# Reading nanobody mutations against chorismate mutase

The target is a bacterial chorismate mutase, an enzyme of aromatic amino acid biosynthesis. Its binding site combines arginine-bearing strands, loops with exposed backbone and a partly hydrophobic helical stretch.

Target sequence: MIRGIRGATTIPEDLASHILSETEKLVLAMAKENNIRPEDVASVVVSTTTDIAATFPAKAVRSIPEWTYVPVMCTHEMDVPGAITKCIRILMHVNTEKSQRDIHHVYLNEAMKLRPDLITSIT

Starting nanobody: EVQLVESGGGLVQPGGSLTLSCAASGFTLSDYLNAWYRQAPGKKRELVAYIDIDDIKGYMKSVKGRFTISRDNAKNSVYLQMNSLRAEDTAVYYCAAISPDHLLMHWGQGTLVTVSS

In silico complex, binder last:
Amino acid sequence: MIRGIRGATTIPEDLASHILSETEKLVLAMAKENNIRPEDVASVVVSTTTDIAATFPAKAVRSIPEWTYVPVMCTHEMDVPGAITKCIRILMHVNTEKSQRDIHHVYLNEAMKLRPDLITSIT
Amino acid sequence: EVQLVESGGGLVQPGGSLTLSCAASGFTLSDYLNAWYRQAPGKKRELVAYIDIDDIKGYMKSVKGRFTISRDNAKNSVYLQMNSLRAEDTAVYYCAAISPDHLLMHWGQGTLVTVSS
Repeated sequence: MIRGIRGATTIPEDLASHILSETEKLVLAMAKENNIRPEDVASVVVSTTTDIAATFPAKAVRSIPEWTYVPVMCTHEMDVPGAITKCIRILMHVNTEKSQRDIHHVYLNEAMKLRPDLITSIT
Repeated sequence: EVQLVESGGGLVQPGGSLTLSCAASGFTLSDYLNAWYRQAPGKKRELVAYIDIDDIKGYMKSVKGRFTISRDNAKNSVYLQMNSLRAEDTAVYYCAAISPDHLLMHWGQGTLVTVSS
């Protein structure tokens, strides 16, 4: 069964080092929070806001040990007024037995402000 | 034109109360997650409270029990009732509207709350 996992993060500046480190952190967090092995990842789509151009985020994903065979595509998001800036989003397609409601979507750095429901202490 | 306009900030003594208002224009506020954030000098903007499209509410631990978020759909407005105010509540308070797909975030200009003797 295939499911989608959403993730988002931000970087402070359009620098290759920030893009690569934050993309790697986000991908690994998305896999860890959902107990996904690289072998079970069907594809990764990375989108960035148009203010990110220093490198391809896909380099970070494909450089992770055991992720070499995971297909990755990079794109830019539409430039819509009011959209968050310097944002890296990931849509990960995975093989899993989890239901849609059991998927944990991951928001890091300034992207956490899009998910106040995930920040507050619910328990 | 999409706008959020906060009002109701001011100077208040410790233990006092204030009601903040946020009026939306150019969009229907109840179609969005609505939240209050605050920023004290030298600190990052932090979440205070939210209300989602299904009226599910959440509060940060530091304000739970003292602050109440509410929404009036007829007035296209969201409110923050702040009771038992403390010096550490001093901040600029920002209203935010977040699209349910989590792609867009609109901010107001902020309203200053000062809690001081």

All structures and outcomes here are a model's predictions, plausible but not measured. Residues are numbered sequentially along each chain, not by an antibody scheme. Each mutant is built on and compared with the reference, the best design so far.

## L33I and Y50I

Will L33I and Y50I let the binder engage the target more strongly?

Result: No, predicted binding is weaker. In the reference, CDR2's Y50 lies against target P116, D117 and T120, while CDR1's L33 has no steady contact. The mutant cannot be placed reliably, perhaps because it lacks that broad ring.

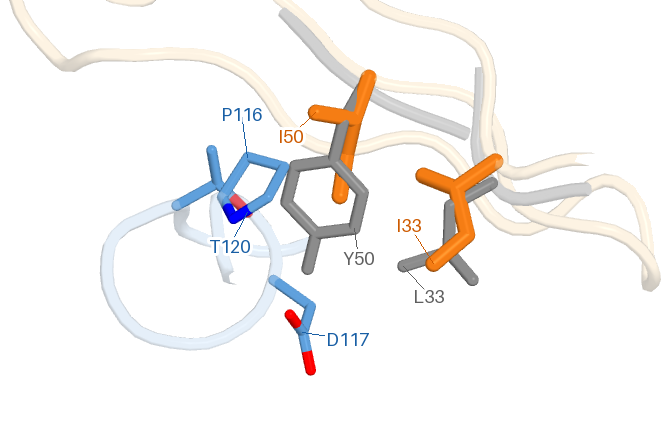
Y50I and L33I near target P116, D117 and T120, with old side chains gray, new ones orange and target residues blue. Each close-up shows one of several predicted models, with close polar atoms joined by dashes; only those that persist from model to model count as bonds in the text.

## D101Q and H102Y

Would you expect D101Q and H102Y, in CDR3, to loosen the binder's hold?

Result: No, the modelled hold tightens, and both mutations carry forward. Y102 gives up histidine's hydrogen bonds to target R6, R89 and R115. However, Q101's backbone now bonds to target R89, and binder P100 meets target L114 and R115, suggesting a better-seated loop.

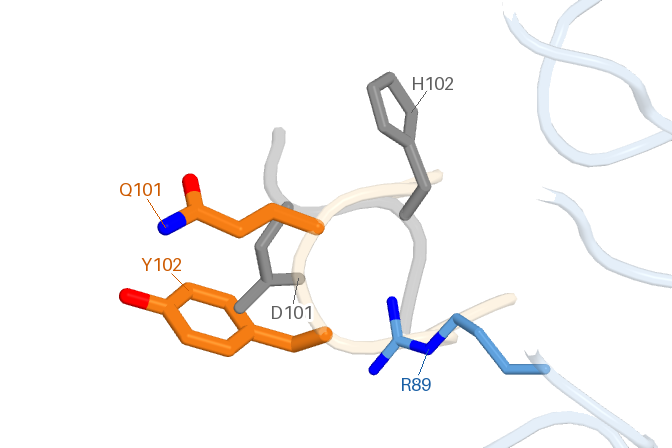
H102Y and D101Q near target R89, with the old binder laid onto the new pose.

## L103A, L104E and M105D

Would L103A, L104E and M105D make the nanobody bind any differently?

Result: Yes, far more weakly in the prediction. The original CDR3 side chains cover target residues including C87, A83 and L114. Shrinking one and charging two plausibly strips away hydrophobic packing, and no dependable pose emerges.

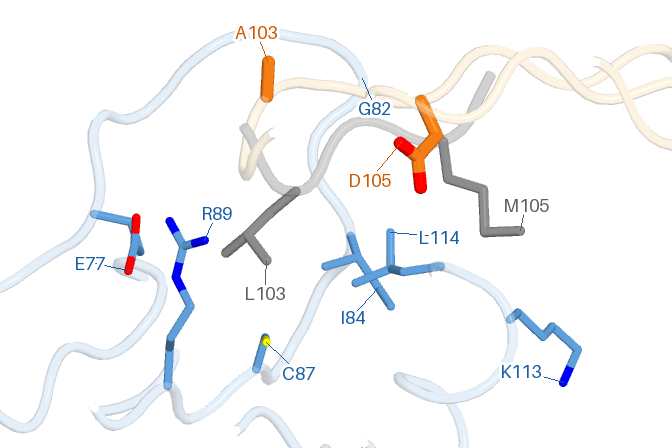
L103A and M105D laid onto the reference pose, near target C87, R89, K113 and L114.

## P100S and L103Y

Do P100S and L103Y disrupt association with the target?

Result: No, they promote predicted association, and both are kept. Y103 hydrogen-bonds to target R6 and rests against A8, R89 and L114. Binder S100 also bonds to that arginine through its backbone, which may move more freely without proline's ring.

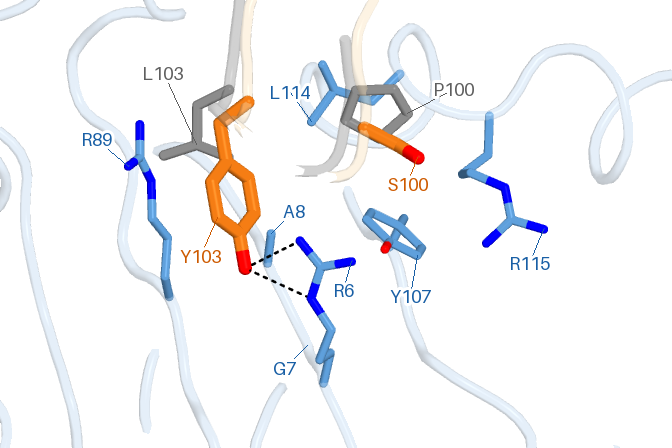
L103Y and P100S near target R6, A8, R89 and L114.

## Q101D, Y103L and M105L

Do Q101D, Y103L and M105L reduce affinity?

Result: Yes, computed affinity falls sharply. Binder positions 100, 101 and 103 all lose hydrogen bonds to target R6. L105 retains the backbone bond to target G82 but loses methionine's packing against K113 and L114.

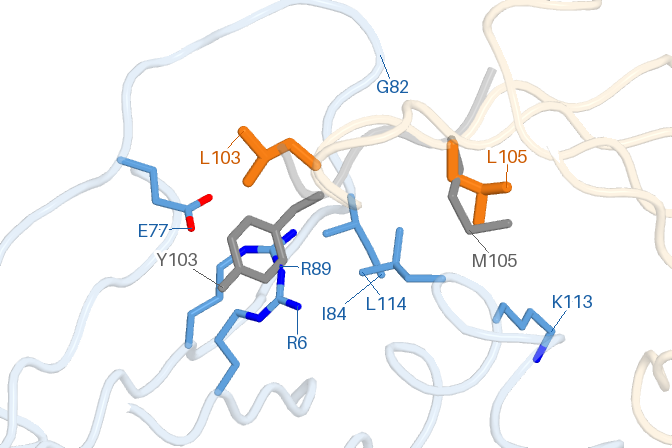
Y103L and M105L near target R6, G82, K113 and L114.

## G58T and Y103Q

Will G58T and Y103Q strengthen engagement?

Result: No, predicted engagement is far weaker, with no trustworthy pose. Glutamine lacks the ring that lies against target A8, R89 and L114, a likely cost. CDR2's G58 only grazes target T120, though replacing a glycine could strain the backbone.

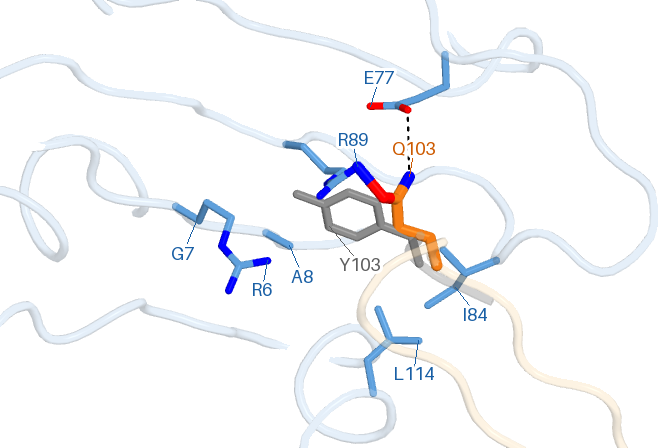
Y103Q near target R6, A8, R89 and L114.

## Y103F and L104V

Would you expect Y103F and L104V to loosen the hold?

Result: Yes, the modelled hold loosens. F103 packs widely but has no hydroxyl for target R6, and binder Q101 also loses its bond there. The shorter V104 drops contact with target A83. Either mutation could be responsible.

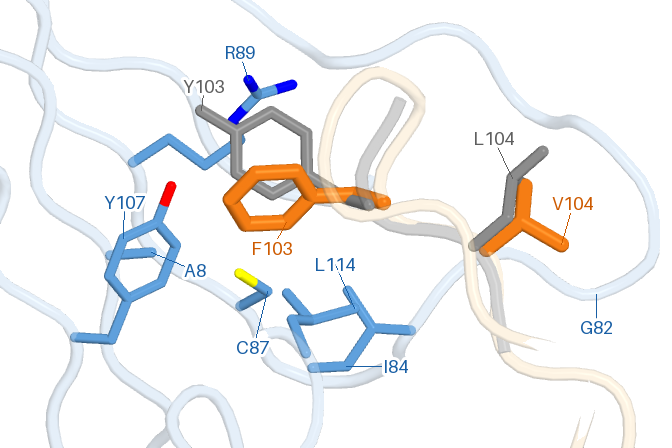
Y103F and L104V near target A8, G82, C87 and Y107.

## Y59Q, I98W and M105L

Would Y59Q, I98W and M105L change binding?

Result: Yes, predicted binding is much weaker, and the pose is uncertain. Binder I98 fits against target L114 and P116, where tryptophan may be too bulky. Binder Y59 only brushes target T120, but M105's packing is also at stake.

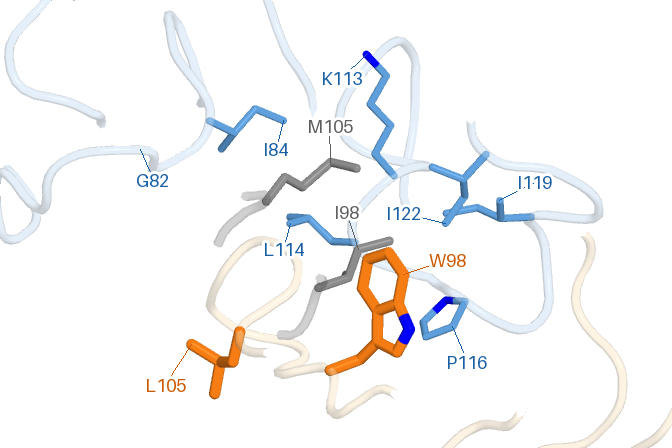
I98W and M105L near target K113, L114 and P116.

## Q101D and M105L

Do Q101D and M105L disrupt association?

Result: Yes, computed association suffers. L105 touches target L114 but no longer K113, and binder positions 100 and 101 release target R6. The loss is smaller than when Y103L accompanies this pair, so tyrosine appears helpful in this setting.

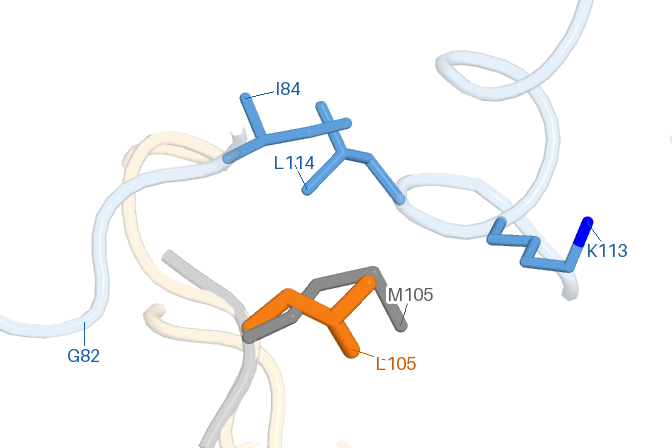
M105L near target G82, I84, K113 and L114.

## S100P, Y103L and M105L

Do S100P, Y103L and M105L lower affinity?

Result: Yes, predicted affinity drops. The loop trades its hydrogen bonds with target R6 for backbone bonds to R89. L105 now reaches target K113 but misses L114, suggesting that branched leucine cannot match methionine's flexible span.

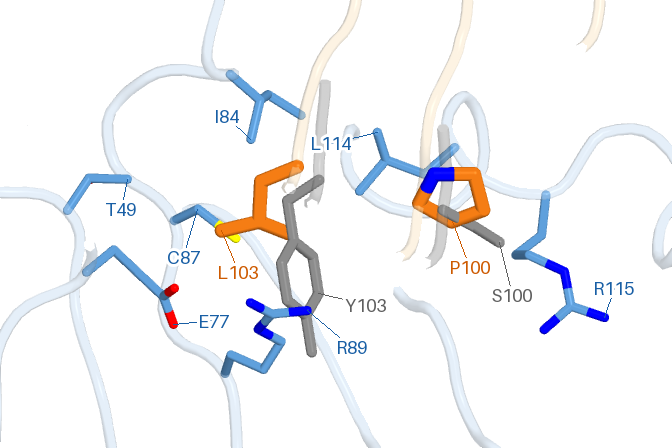
Y103L and S100P near target E77, C87, R89 and R115.

## S99Q, Q101D and Y103L

Will S99Q, Q101D and Y103L let the binder engage more strongly?

Result: Yes, predicted engagement is stronger, and this becomes the reference. D101 forms a salt bridge with target R6 and a backbone bond to R89, while L103 nestles against target E77, C87 and R89. Q99 has no steady contact. The same 101 and 103 mutations fare badly alongside M105L, so retaining methionine, or an indirect effect of Q99, may matter.

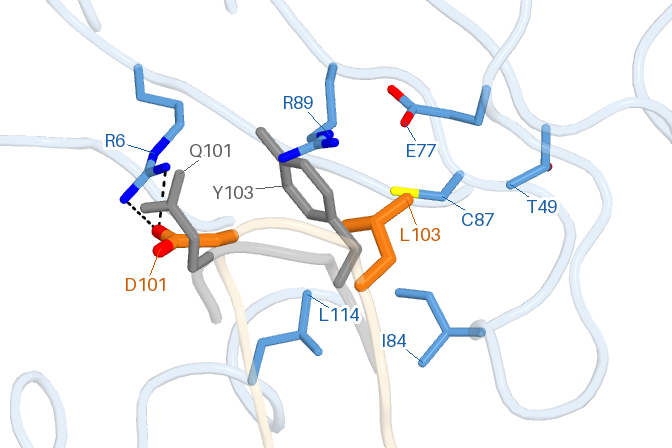
Y103L and Q101D near target R6, E77, C87 and R89.

## I56L, G58Q and I98V

Would you expect I56L, G58Q and I98V to loosen the hold?

Result: Yes, the modelled hold loosens greatly. The smaller V98 loses target P116, and framework M60 leaves target I119 and T120. Neither new CDR2 residue makes steady contact, so any effect of theirs is probably indirect.

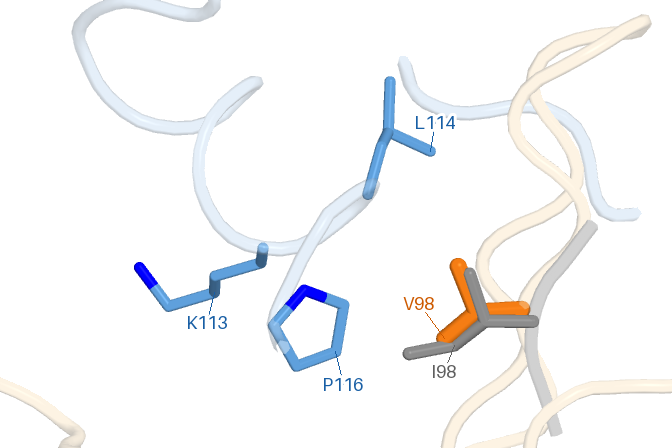
I98V near target K113, L114 and P116.

## K57F, L104N and M105W

Would K57F, L104N and M105W alter binding?

Result: Yes, it is predicted to be far weaker. W105 keeps methionine's packing partners but loses the backbone bond to target G82, which polar N104 only skims. F57 has no lasting contact, pointing to CDR3 as the likelier cause.

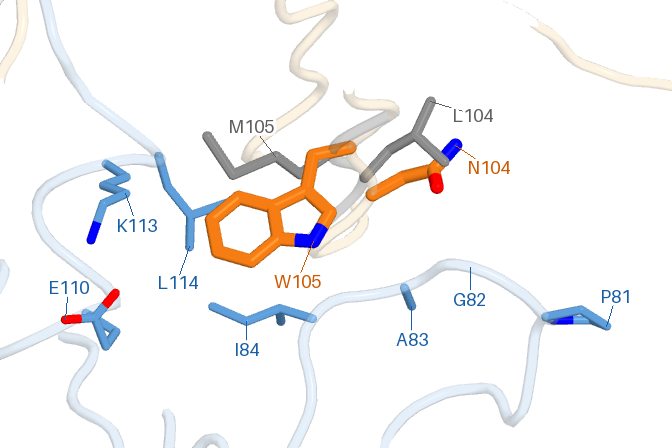
M105W and L104N near target G82, A83, I84 and K113.

## I56Y and S100F

Do I56Y and S100F disrupt association?

Result: Yes, modelled association weakens. F100 keeps the backbone bond to target R89 but exchanges packing on L114 for R6, perhaps because its ring needs more room. Binder position 56 remains without steady contact.

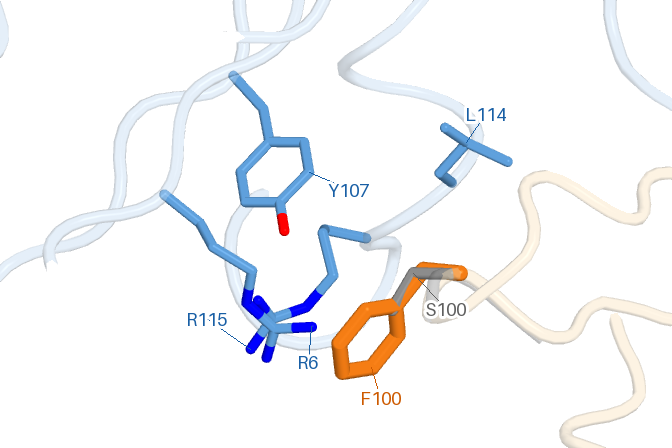
S100F near target R6, Y107, L114 and R115.

## L33I, Y50V and M105W

Do L33I, Y50V and M105W reduce affinity?

Result: Yes, computed affinity falls steeply. All three positions keep their partners, so their own contacts do not explain it. Elsewhere, binder D52 approaches target D117, possibly causing repulsion, and framework W107 loses target K113.

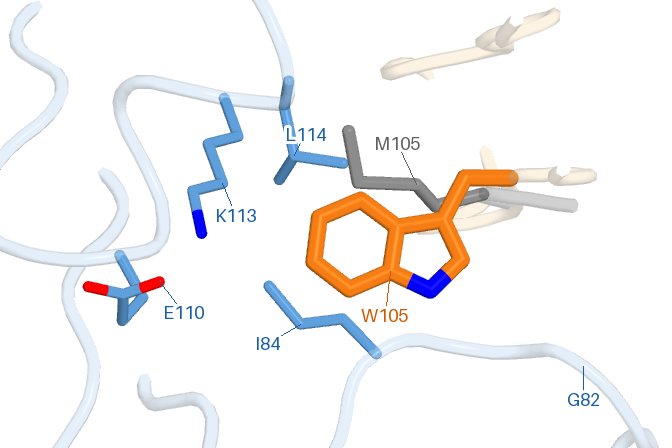
M105W near target G82, I84, K113 and L114.

## I56T and K57T

Will I56T and K57T strengthen engagement?

Result: No, predicted engagement is about the same, and the reference stays. Neither CDR2 position touches the target steadily before or after, which probably explains the tolerance.

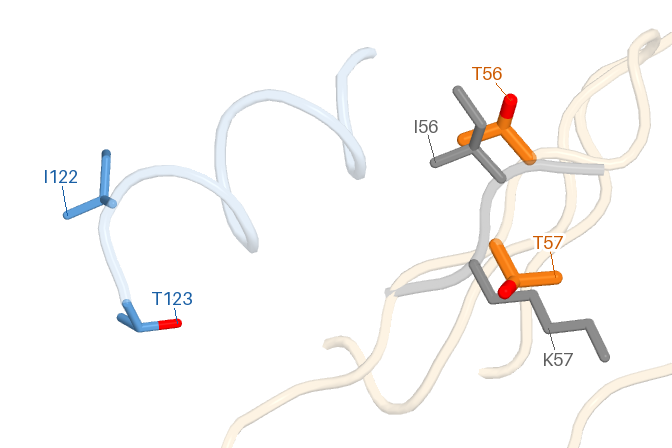
K57T and I56T near target I122 and T123.

## What this target wants from a binder

The best design is the S99Q, Q101D and Y103L mutant, predicted to bind far better than the start. Because positions 101 and 103 return to their starting residues, its net mutations are S99Q, P100S and H102Y.

Final sequence: EVQLVESGGGLVQPGGSLTLSCAASGFTLSDYLNAWYRQAPGKKRELVAYIDIDDIKGYMKSVKGRFTISRDNAKNSVYLQMNSLRAEDTAVYYCAAIQSDYLLMHWGQGTLVTVSS

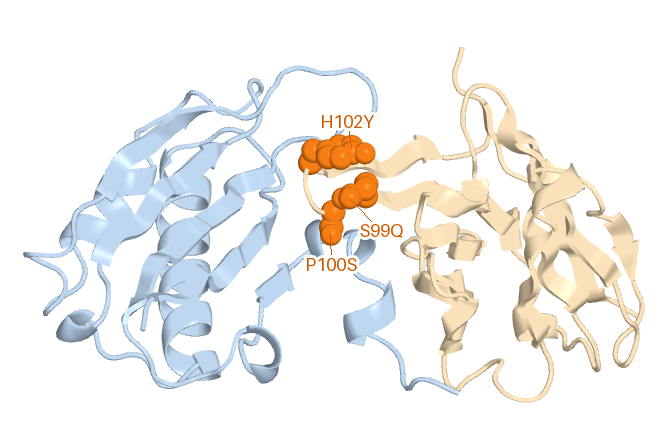
The final complex, with the target pale blue, the binder pale orange and side chains that differ from the start as orange spheres.

Every mutant combines mutations, so preferences at single positions are inferences. The predictions favor a CDR3 that bonds to the target's arginines, with a small serine at 100 and an aspartate at 101 when the loop lets it reach target R6. Position 103 suits leucine or tyrosine, depending on its neighbors. Binder L104 and M105 supply hydrophobic packing, while the backbones of 103 and 105 pair with target I84 and G82.

Along the target's K113 to T120 stretch, the predictions favor keeping binder I98 and Y50, supported by L33 and framework Y37, L47, M60 and W107. They disfavor resizing 98, shrinking 50, a bulky ring at 100, alanine or glutamine at 103, polar residues at 104 and every tested replacement of M105.